The target is a bacterial cytoplasmic protein.

Target sequence: MFDKRDLVRLANMKMPFGKYSGRVLIDLPEPYLLWFAKQGFPDGELGRLLALTLEMKIEGLEEVIRPLKGFSLDAQA

Starting antibody Fv, with each chain numbered sequentially: VH: QVQLVQSGAEVKKPGASVKVSCKAFGYTFTDYVIHWVRQAPGQGLEWVGWIAPEFDETNYAQKFQGRVTMTRDTSISTAYMELSRLRSDDTAVYYCARGTPYYGGLDIWGQGTMVTVSS VL: DIQMTQSPSSVSASVGDRVTIACRASESIGKALNWYQQRPGKAPQLLIYAASTLQSGVPSRFSGSGSGTDFTLTINSLQPEDFATYYCQQYGSSPLTFGGGTKLEIK

The two are predicted to dock like this:
């Protein structure tokens, strides 16, 4: 079961470093994500979301995520 | 050898603009993000922003939004940072630095460009 | 934005001493932390990435540790060339942010 807020994050959060800085997480290439899976994802929220991004791509669920581009999270609610 | 070479020092008046160049040697320019970091005399490091040369995507620190423009010319492996509406507290050494592909480290730095803003 | 707080702001130590420098993030960044050394008049140089991994060519007397919000750079057996300012930098969230720096003065 996937947290809806995480799915919105995958569609809107941008990679903060590396070759694909500035891409939203769901648009990161699968080979790039596989490198992290082999070498270790970063700890913390970014690493968790990168791992979830890879899981969504492996399961063929990217199309669930893409419509969420442009949505915002108001964490205060 | 892998290196970043920056343009020479600049002296500007308040209200002017400056454009600093950063030419890359010894590696595939489009494979790495270029960061810009400045350091006022006697002060710490302040991140200005980055440009991803392959995609011409940029991200600027909020403090510089609206005053900074980062560009590149991939045919000559060169990144640029332009800062407009200069004021005296923009006086600093401006560095370009190469971002590593997987870890967010700035592993190669240019020599720095001193920009002095004075009347 | 994630604020990075370094302490102390300066430290004096003798050659051969063990020195530790602390860096605290305002929220968890996992291990997404880098350390830089800047010698006077020079550009910064990457020492450590991913909190604890030494950059190629960095002497083994340097080490990094920590995860989450609290990080430490340690220099064992301080050498004269270690006179420099040290910066931490997080890359776990945009924008990238630096600590205020720690100036290491050798007695």
């Amino acid at each position: 079961m996937f947290d809806k807020r995480d799915l919105v994050r995958l569609a809107n959060m941008k990679m903060p470093f590396g070759k694909y800085s500035g891409r939203v997480l769901i648009d990161l290439p699968e080979p790039y994500l596989l490198w992290f899976a082999k070498q270790g994802f970063p700890d913390g929220e970014l690493g968790r979301l990168l791992a979830l991004t890879l899981e969504m791509k492996i399961e063929g669920l990217e199309e669930v995520i893409r419509p969420l581009k442009g949505f915002s999270l108001d964490a205060q609610a | 050898q892998v290196q970043l070479v920056q343009s020479g020092a600049e002296v500007k008046k308040p209200g002017a603009s400056v454009k600093v160049s950063c030419k890359a040697f010894g590696y595939t320019f489009t494979d790495y993000v270029i960061h810009w970091v400045r350091q006022a005399p006697g002060q710490g490091l302040e991140w200005v922003g980055w440009i991803a040369p392959e995609f011409d995507e940029t991200n600027y620190a909020q403090k510089f939004q609206g005053r900074v423009t980062m560009t590149r010319d991939t045919s000559i492996s060169t990144a640029y940072m332009e800062l407009s509406r200069l004021r005296s507290d923009d006086t600093a050494v401006y560095y370009c630095a190469r971002g590593t592909p997987y870890y967010g480290g700035l592993d190669i730095w240019g020599q720095g460009t001193m920009v002095t803003v004075s009347s | 934005d994630i604020q990075m707080t370094q302490s102390p702001s300066s430290v004096s130590a003798s050659v051969g001493d063990r020195v530790t420098i602390a860096c605290r993030a305002s929220e968890s960044i996992g291990k997404a932390l880098n350390w830089y050394q800047q010698r006077p008049g020079k550009a910064p140089q990457l020492l450590i990435y991913a909190a604890s991994t030494l950059q190629s060519g960095v002497p083994s007397r340097f080490s990094g540790s920590g995860s989450g919000t609290d990080f430490t750079l340690t220099i064992n057996s301080l050498q004269p060339e270690d006179f420099a300012t040290y910066y931490c930098q997080q890359y776990g969230s945009s924008p990238l942010t630096f600590g205020g720096g720690t100036k290491l003065e050798i007695k």

Every structure and effect reported here comes from a computational prediction, and none is measured.

## Round 1: heavy Y102→F

In the heavy Y102→F variant, the predicted interaction with the target is weaker than in the starting design, which remains the parent. This CDR-H3 tyrosine lies against target Y32, W35 and F36, an aromatic patch on a helix. Phenylalanine keeps the ring and drops only the hydroxyl, yet the complex can no longer be modelled reliably. The hydroxyl seems to matter, although the parent shows no hydrogen bond from it to the target that would explain why.

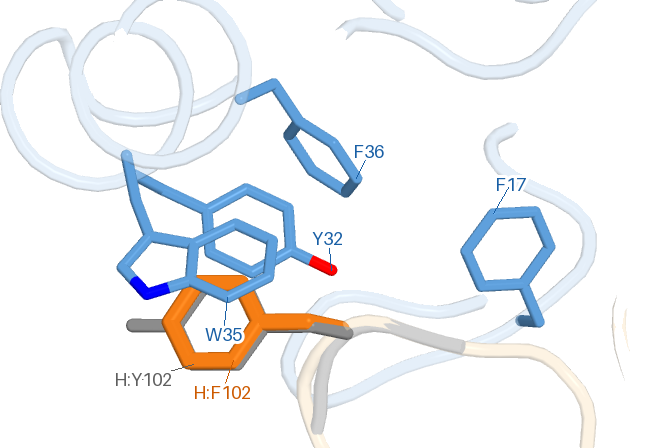
Heavy Y102→F, with the old side chain in gray, the new one in orange, and target F17, Y32, W35 and F36 in blue. Dashes in these pictures mark polar contacts in a single prediction; some don't hold up in repeat predictions, and the text doesn't count them.

## Round 2: heavy F55→Q

The takeaway for heavy F55→Q is that predicted binding holds steady. In CDR-H2, the phenylalanine rests on target R23, while glutamine only grazes target K19, Y20 and R23. Giving up that packing has no evident cost, which suggests that the ring contributes little here. The parent keeps F55.

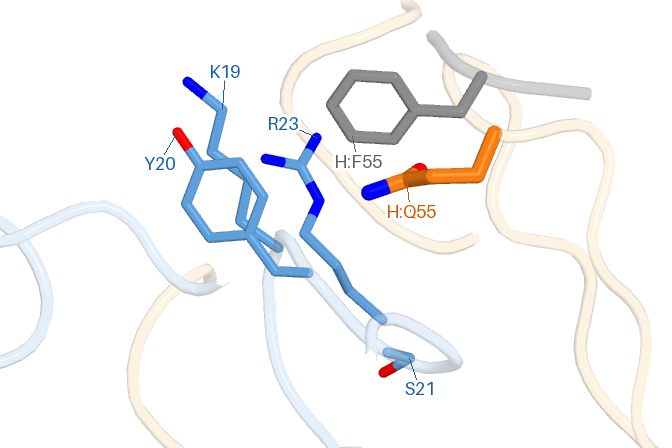
Heavy F55→Q beside target K19, Y20, S21 and R23.

## Round 3: heavy Y102→P

With heavy Y102→P in place, the binder is predicted to underperform the parent. Proline removes the ring that covers target Y32, W35 and F36, and it also restricts the CDR-H3 backbone. Either could contribute, but the variant's placement is too uncertain to tell them apart. The change is dropped.

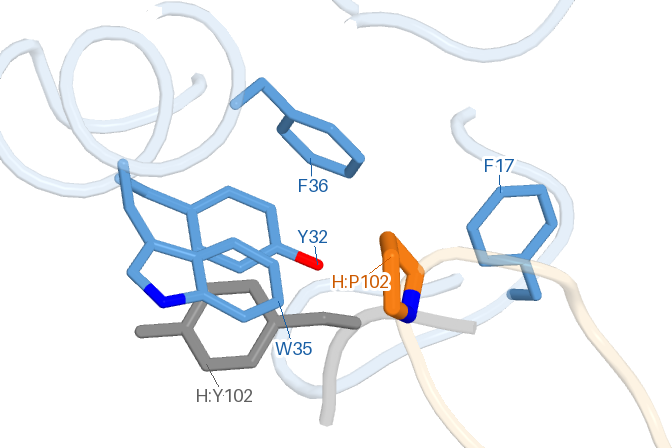
Heavy Y102→P with target F17, Y32, W35 and F36.

## Round 4: heavy Y103→R

In the heavy Y103→R variant, the modelled interaction weakens. The parent's tyrosine, also in CDR-H3, leans on target W35. Arginine can stack on tryptophan in principle, but no dependable arrangement emerges here. A flexible, charged chain is probably a poor substitute for the ring, and Y103 stays.

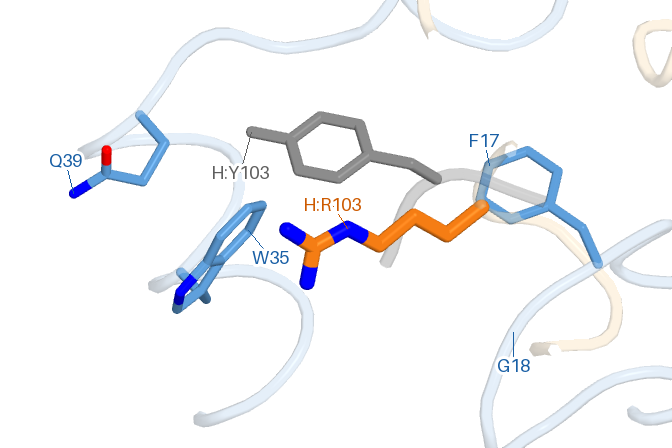
Heavy Y103→R laid onto the parent's pose, with target F17, G18, W35 and Q39.

## Round 5: heavy T100→V

For heavy T100→V, the takeaway is that computed binding deteriorates. This CDR-H3 threonine only brushes target G18 and K19, and the valine variant has no well-defined position on the target, so direct contacts do not explain the loss. Valine is similar in shape but has a methyl in place of the hydroxyl, which may help to organize the loop. The parent is unchanged.

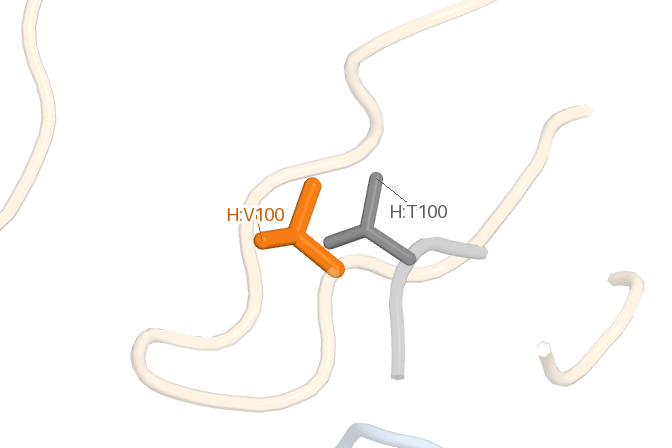
Close-up of heavy T100→V, with no target residue near enough to be drawn.

## Round 6: heavy Y102→V

Carrying heavy Y102→V, the binder is expected to fall short of the parent. Valine is hydrophobic, but its short, branched side chain probably cannot span target Y32, W35 and F36 as tyrosine does. The prediction does not settle on a binding mode, and the change is set aside.

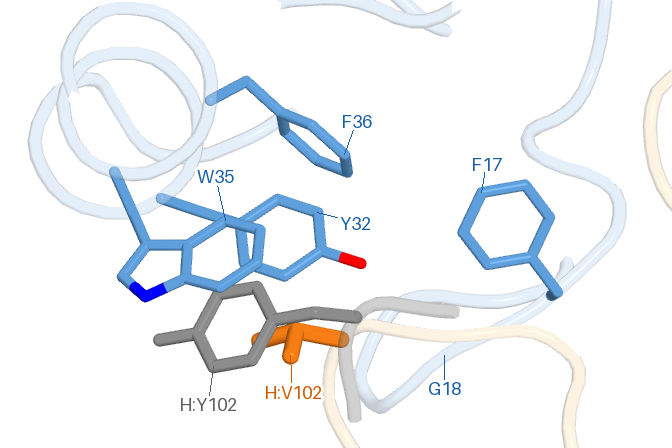
Heavy Y102→V near target F17, G18, Y32, W35 and F36.

## Round 7: heavy Y103→D

In the heavy Y103→D variant, the computed interaction is weakened. Aspartate replaces the ring next to target W35 with a small, negatively charged group that is costly to shield from water. That mismatch is a plausible cause, though the modelled complex is too doubtful to confirm it. The parent retains Y103.

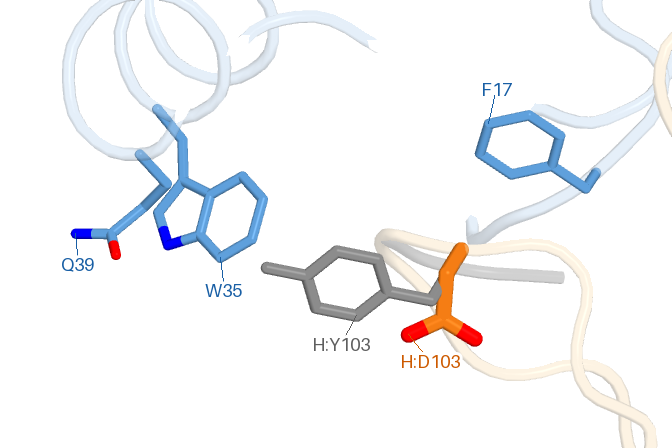
Heavy Y103→D with target F17, W35 and Q39.

## Round 8: heavy Y103→V

The takeaway for heavy Y103→V is a decline in predicted binding, again without a trustworthy placement. Positive, negative and small hydrophobic replacements all do worse than tyrosine. The simplest inference is that each lacks a broad, flat ring to lay against target W35. The starting design is still the parent.

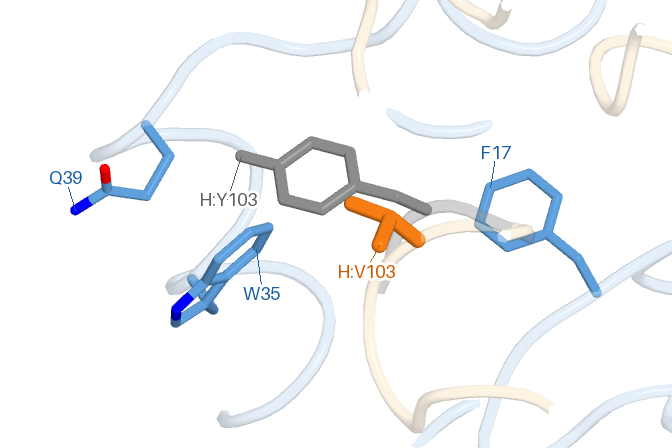
Heavy Y103→V beside target F17, W35 and Q39.

## Round 9: heavy A52→N

With heavy A52→N in place, the binder is predicted to outbind the parent. The CDR-H2 alanine hardly reaches target S21, whereas asparagine forms a hydrogen bond to the backbone of target K19. A short amide suits a target loop, where backbone groups are often free to accept a partner.

Two more interactions with target K19 appear: a hydrogen bond from the heavy T30 backbone and a salt bridge from heavy E54. The asparagine may therefore help to seat its neighbors around this lysine. The variant becomes the parent.

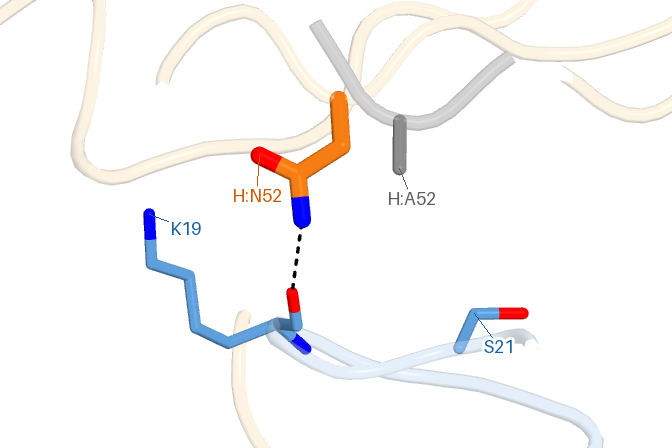
Heavy A52→N with target K19 and S21.

## Round 10: heavy Y102→P

When heavy Y102→P is made in the parent carrying N52, the predicted interaction is greatly weakened. The ring that meets target Y32, W35 and F36 is gone, and no reliable complex results. The added polar contacts around target K19 apparently cannot compensate, so Y102 is kept.

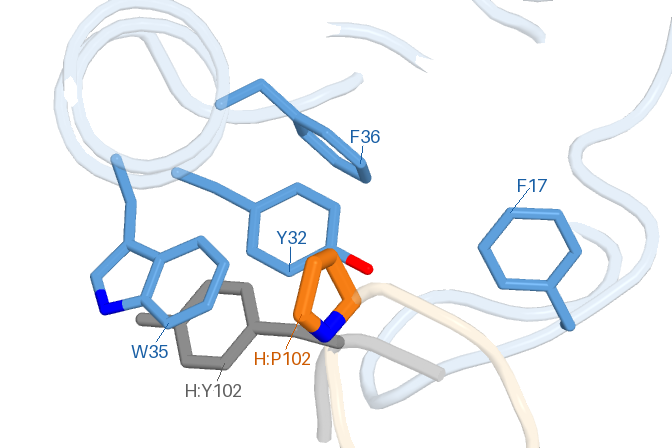
Heavy Y102→P alongside target F17, Y32, W35 and F36.

## Round 11: light Y91→F

For light Y91→F, the takeaway is that modelled binding worsens. Both rings sit against target F17 from CDR-L3, so the local packing survives. Elsewhere, however, the hydrogen bond between the heavy T30 backbone and target K19 disappears. Removing the hydroxyl may shift how the two chains meet the target, but the contacts show no direct link. The change is not carried forward.

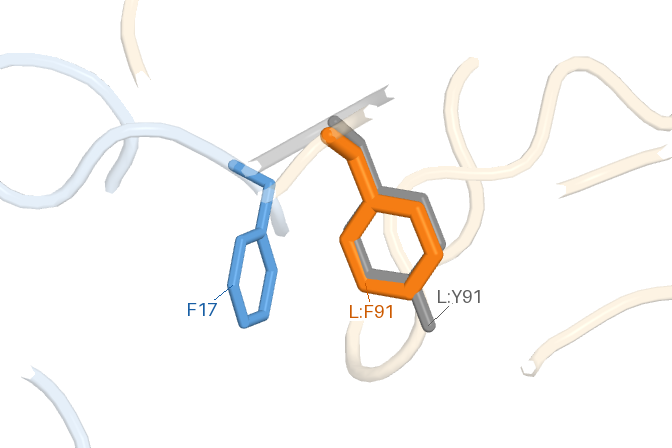
Light Y91→F next to target F17.

## Round 12: heavy W50→Y

With heavy W50→Y, the binder is expected to match the parent. The CDR-H2 tryptophan hydrogen-bonds to target S21 and lies over target S21 and G22. Tyrosine preserves both interactions with the serine and exchanges the glycine packing for a hydrogen bond to its backbone. Either aromatic residue, each with a polar group, seems to suit this stretch of loop. W50 stays in the parent.

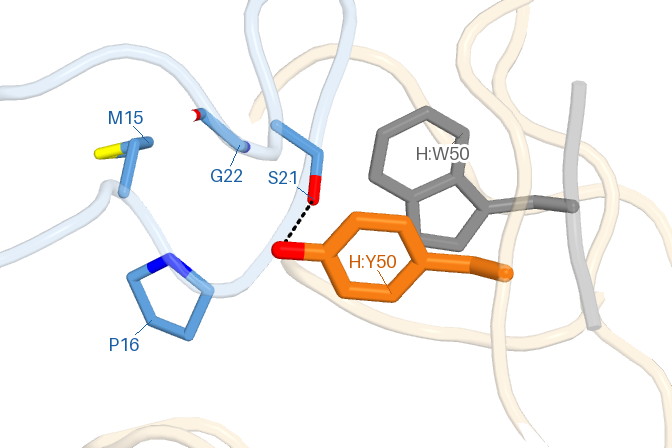
Heavy W50→Y with target M15, P16, S21 and G22.

## Round 13: heavy P101→Y

In the heavy P101→Y variant, the predicted interaction is strengthened. The CDR-H3 proline engages through its backbone, which hydrogen-bonds to the backbone of target K19 and to target Y32. Tyrosine keeps both bonds and adds side-chain packing against the same residues. Its ring is a good partner for a lysine's hydrocarbon stem and for another aromatic, which probably accounts for some of the gain.

Heavy N52 also picks up a hydrogen bond to the backbone of target S21. This variant, carrying heavy N52 and Y101, becomes the parent.

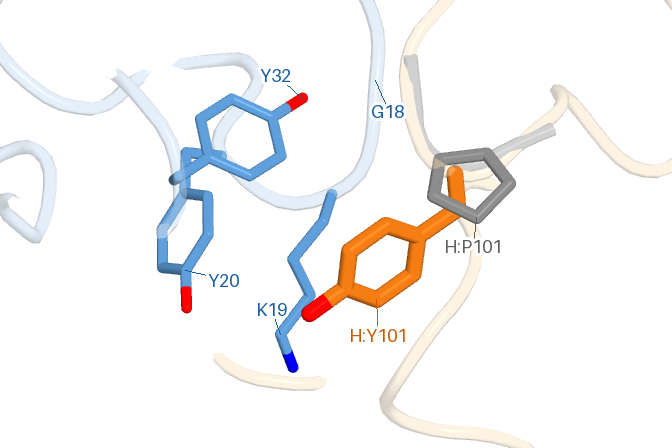
Heavy P101→Y among target G18, K19, Y20 and Y32.

## Round 14: heavy Y102→P

The takeaway for heavy Y102→P on this parent is that computed binding deteriorates sharply. Without the tyrosine against target Y32, W35 and F36, the binder again cannot be placed with any certainty. The new ring at heavy 101 does not appear to stand in for its neighbor, and the change is discarded.

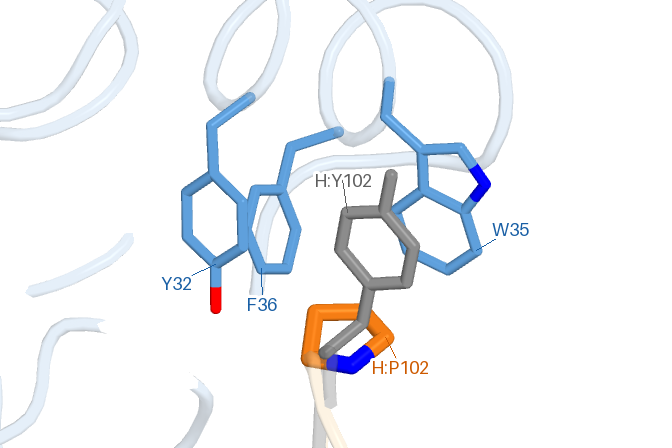
Heavy Y102→P laid onto the parent's pose, with target Y32, W35 and F36.

## Round 15: light L96→R

With light L96→R in place, the binder is predicted to bind better than the parent. The CDR-L3 leucine has no consistent contact with the target, while the longer arginine just reaches target P16 and F17. It makes no salt bridge or hydrogen bond to the target, and such glancing contact does not explain the improvement. The change is kept.

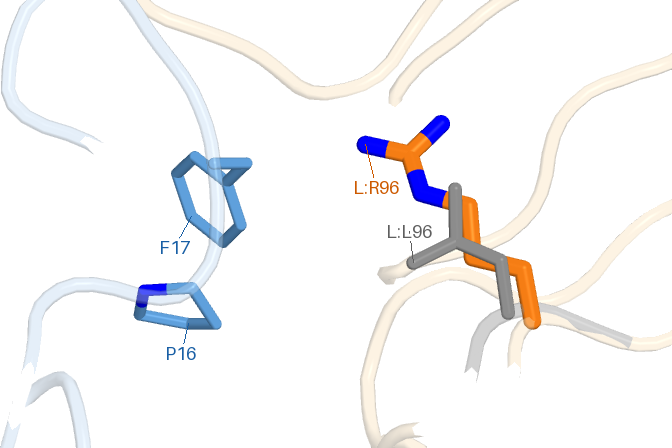
Light L96→R near target P16 and F17.

## The resulting design

The best design combines heavy A52→N, heavy P101→Y and light L96→R. Its predicted binding is far better than that of the starting design, and its interface is modelled with confidence.

Its sequence: VH: QVQLVQSGAEVKKPGASVKVSCKAFGYTFTDYVIHWVRQAPGQGLEWVGWINPEFDETNYAQKFQGRVTMTRDTSISTAYMELSRLRSDDTAVYYCARGTYYYGGLDIWGQGTMVTVSS VL: DIQMTQSPSSVSASVGDRVTIACRASESIGKALNWYQQRPGKAPQLLIYAASTLQSGVPSRFSGSGSGTDFTLTINSLQPEDFATYYCQQYGSSPRTFGGGTKLEIK

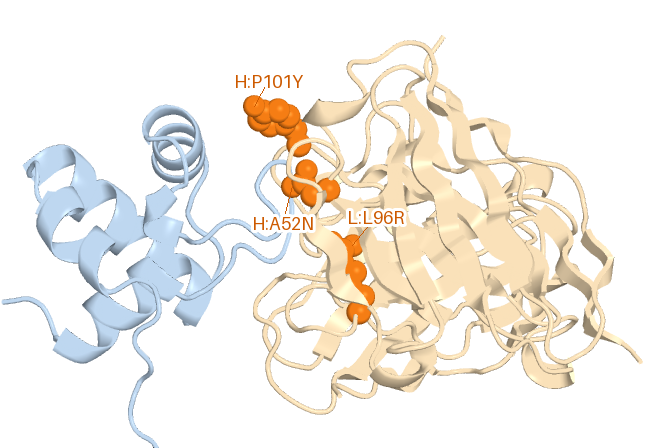
The whole final complex, with the target in pale blue, the binder in pale orange, and the side chains that differ from the start as orange spheres.

## What this target wants

The predictions favor a row of tyrosines at heavy 101 to 103, facing the helix that bears target Y32, W35 and F36. Heavy 102 is particularly selective, since even phenylalanine does worse there.

Along the target loop from P16 to R23, they favor polar partners centered on target K19. Heavy D31 and E54 form salt bridges with it, heavy N52 bonds to the loop's backbone, and heavy Y101 supplies both a backbone bond and packing. Near target F17, tyrosine is preferred to phenylalanine at light 91 and arginine to leucine at light 96, for less clear reasons. The final model also pairs heavy E57 with target R23 in a salt bridge and light framework S67 with target D43 in a hydrogen bond, though no round tests either.

There is some latitude at heavy 50, which takes tryptophan or tyrosine, and at heavy 55, which takes phenylalanine or glutamine. The predictions argue against proline or valine at heavy 102, charged or small side chains at heavy 103, and removing the hydroxyl from heavy T100, heavy Y102 or light Y91, however conservative that change looks.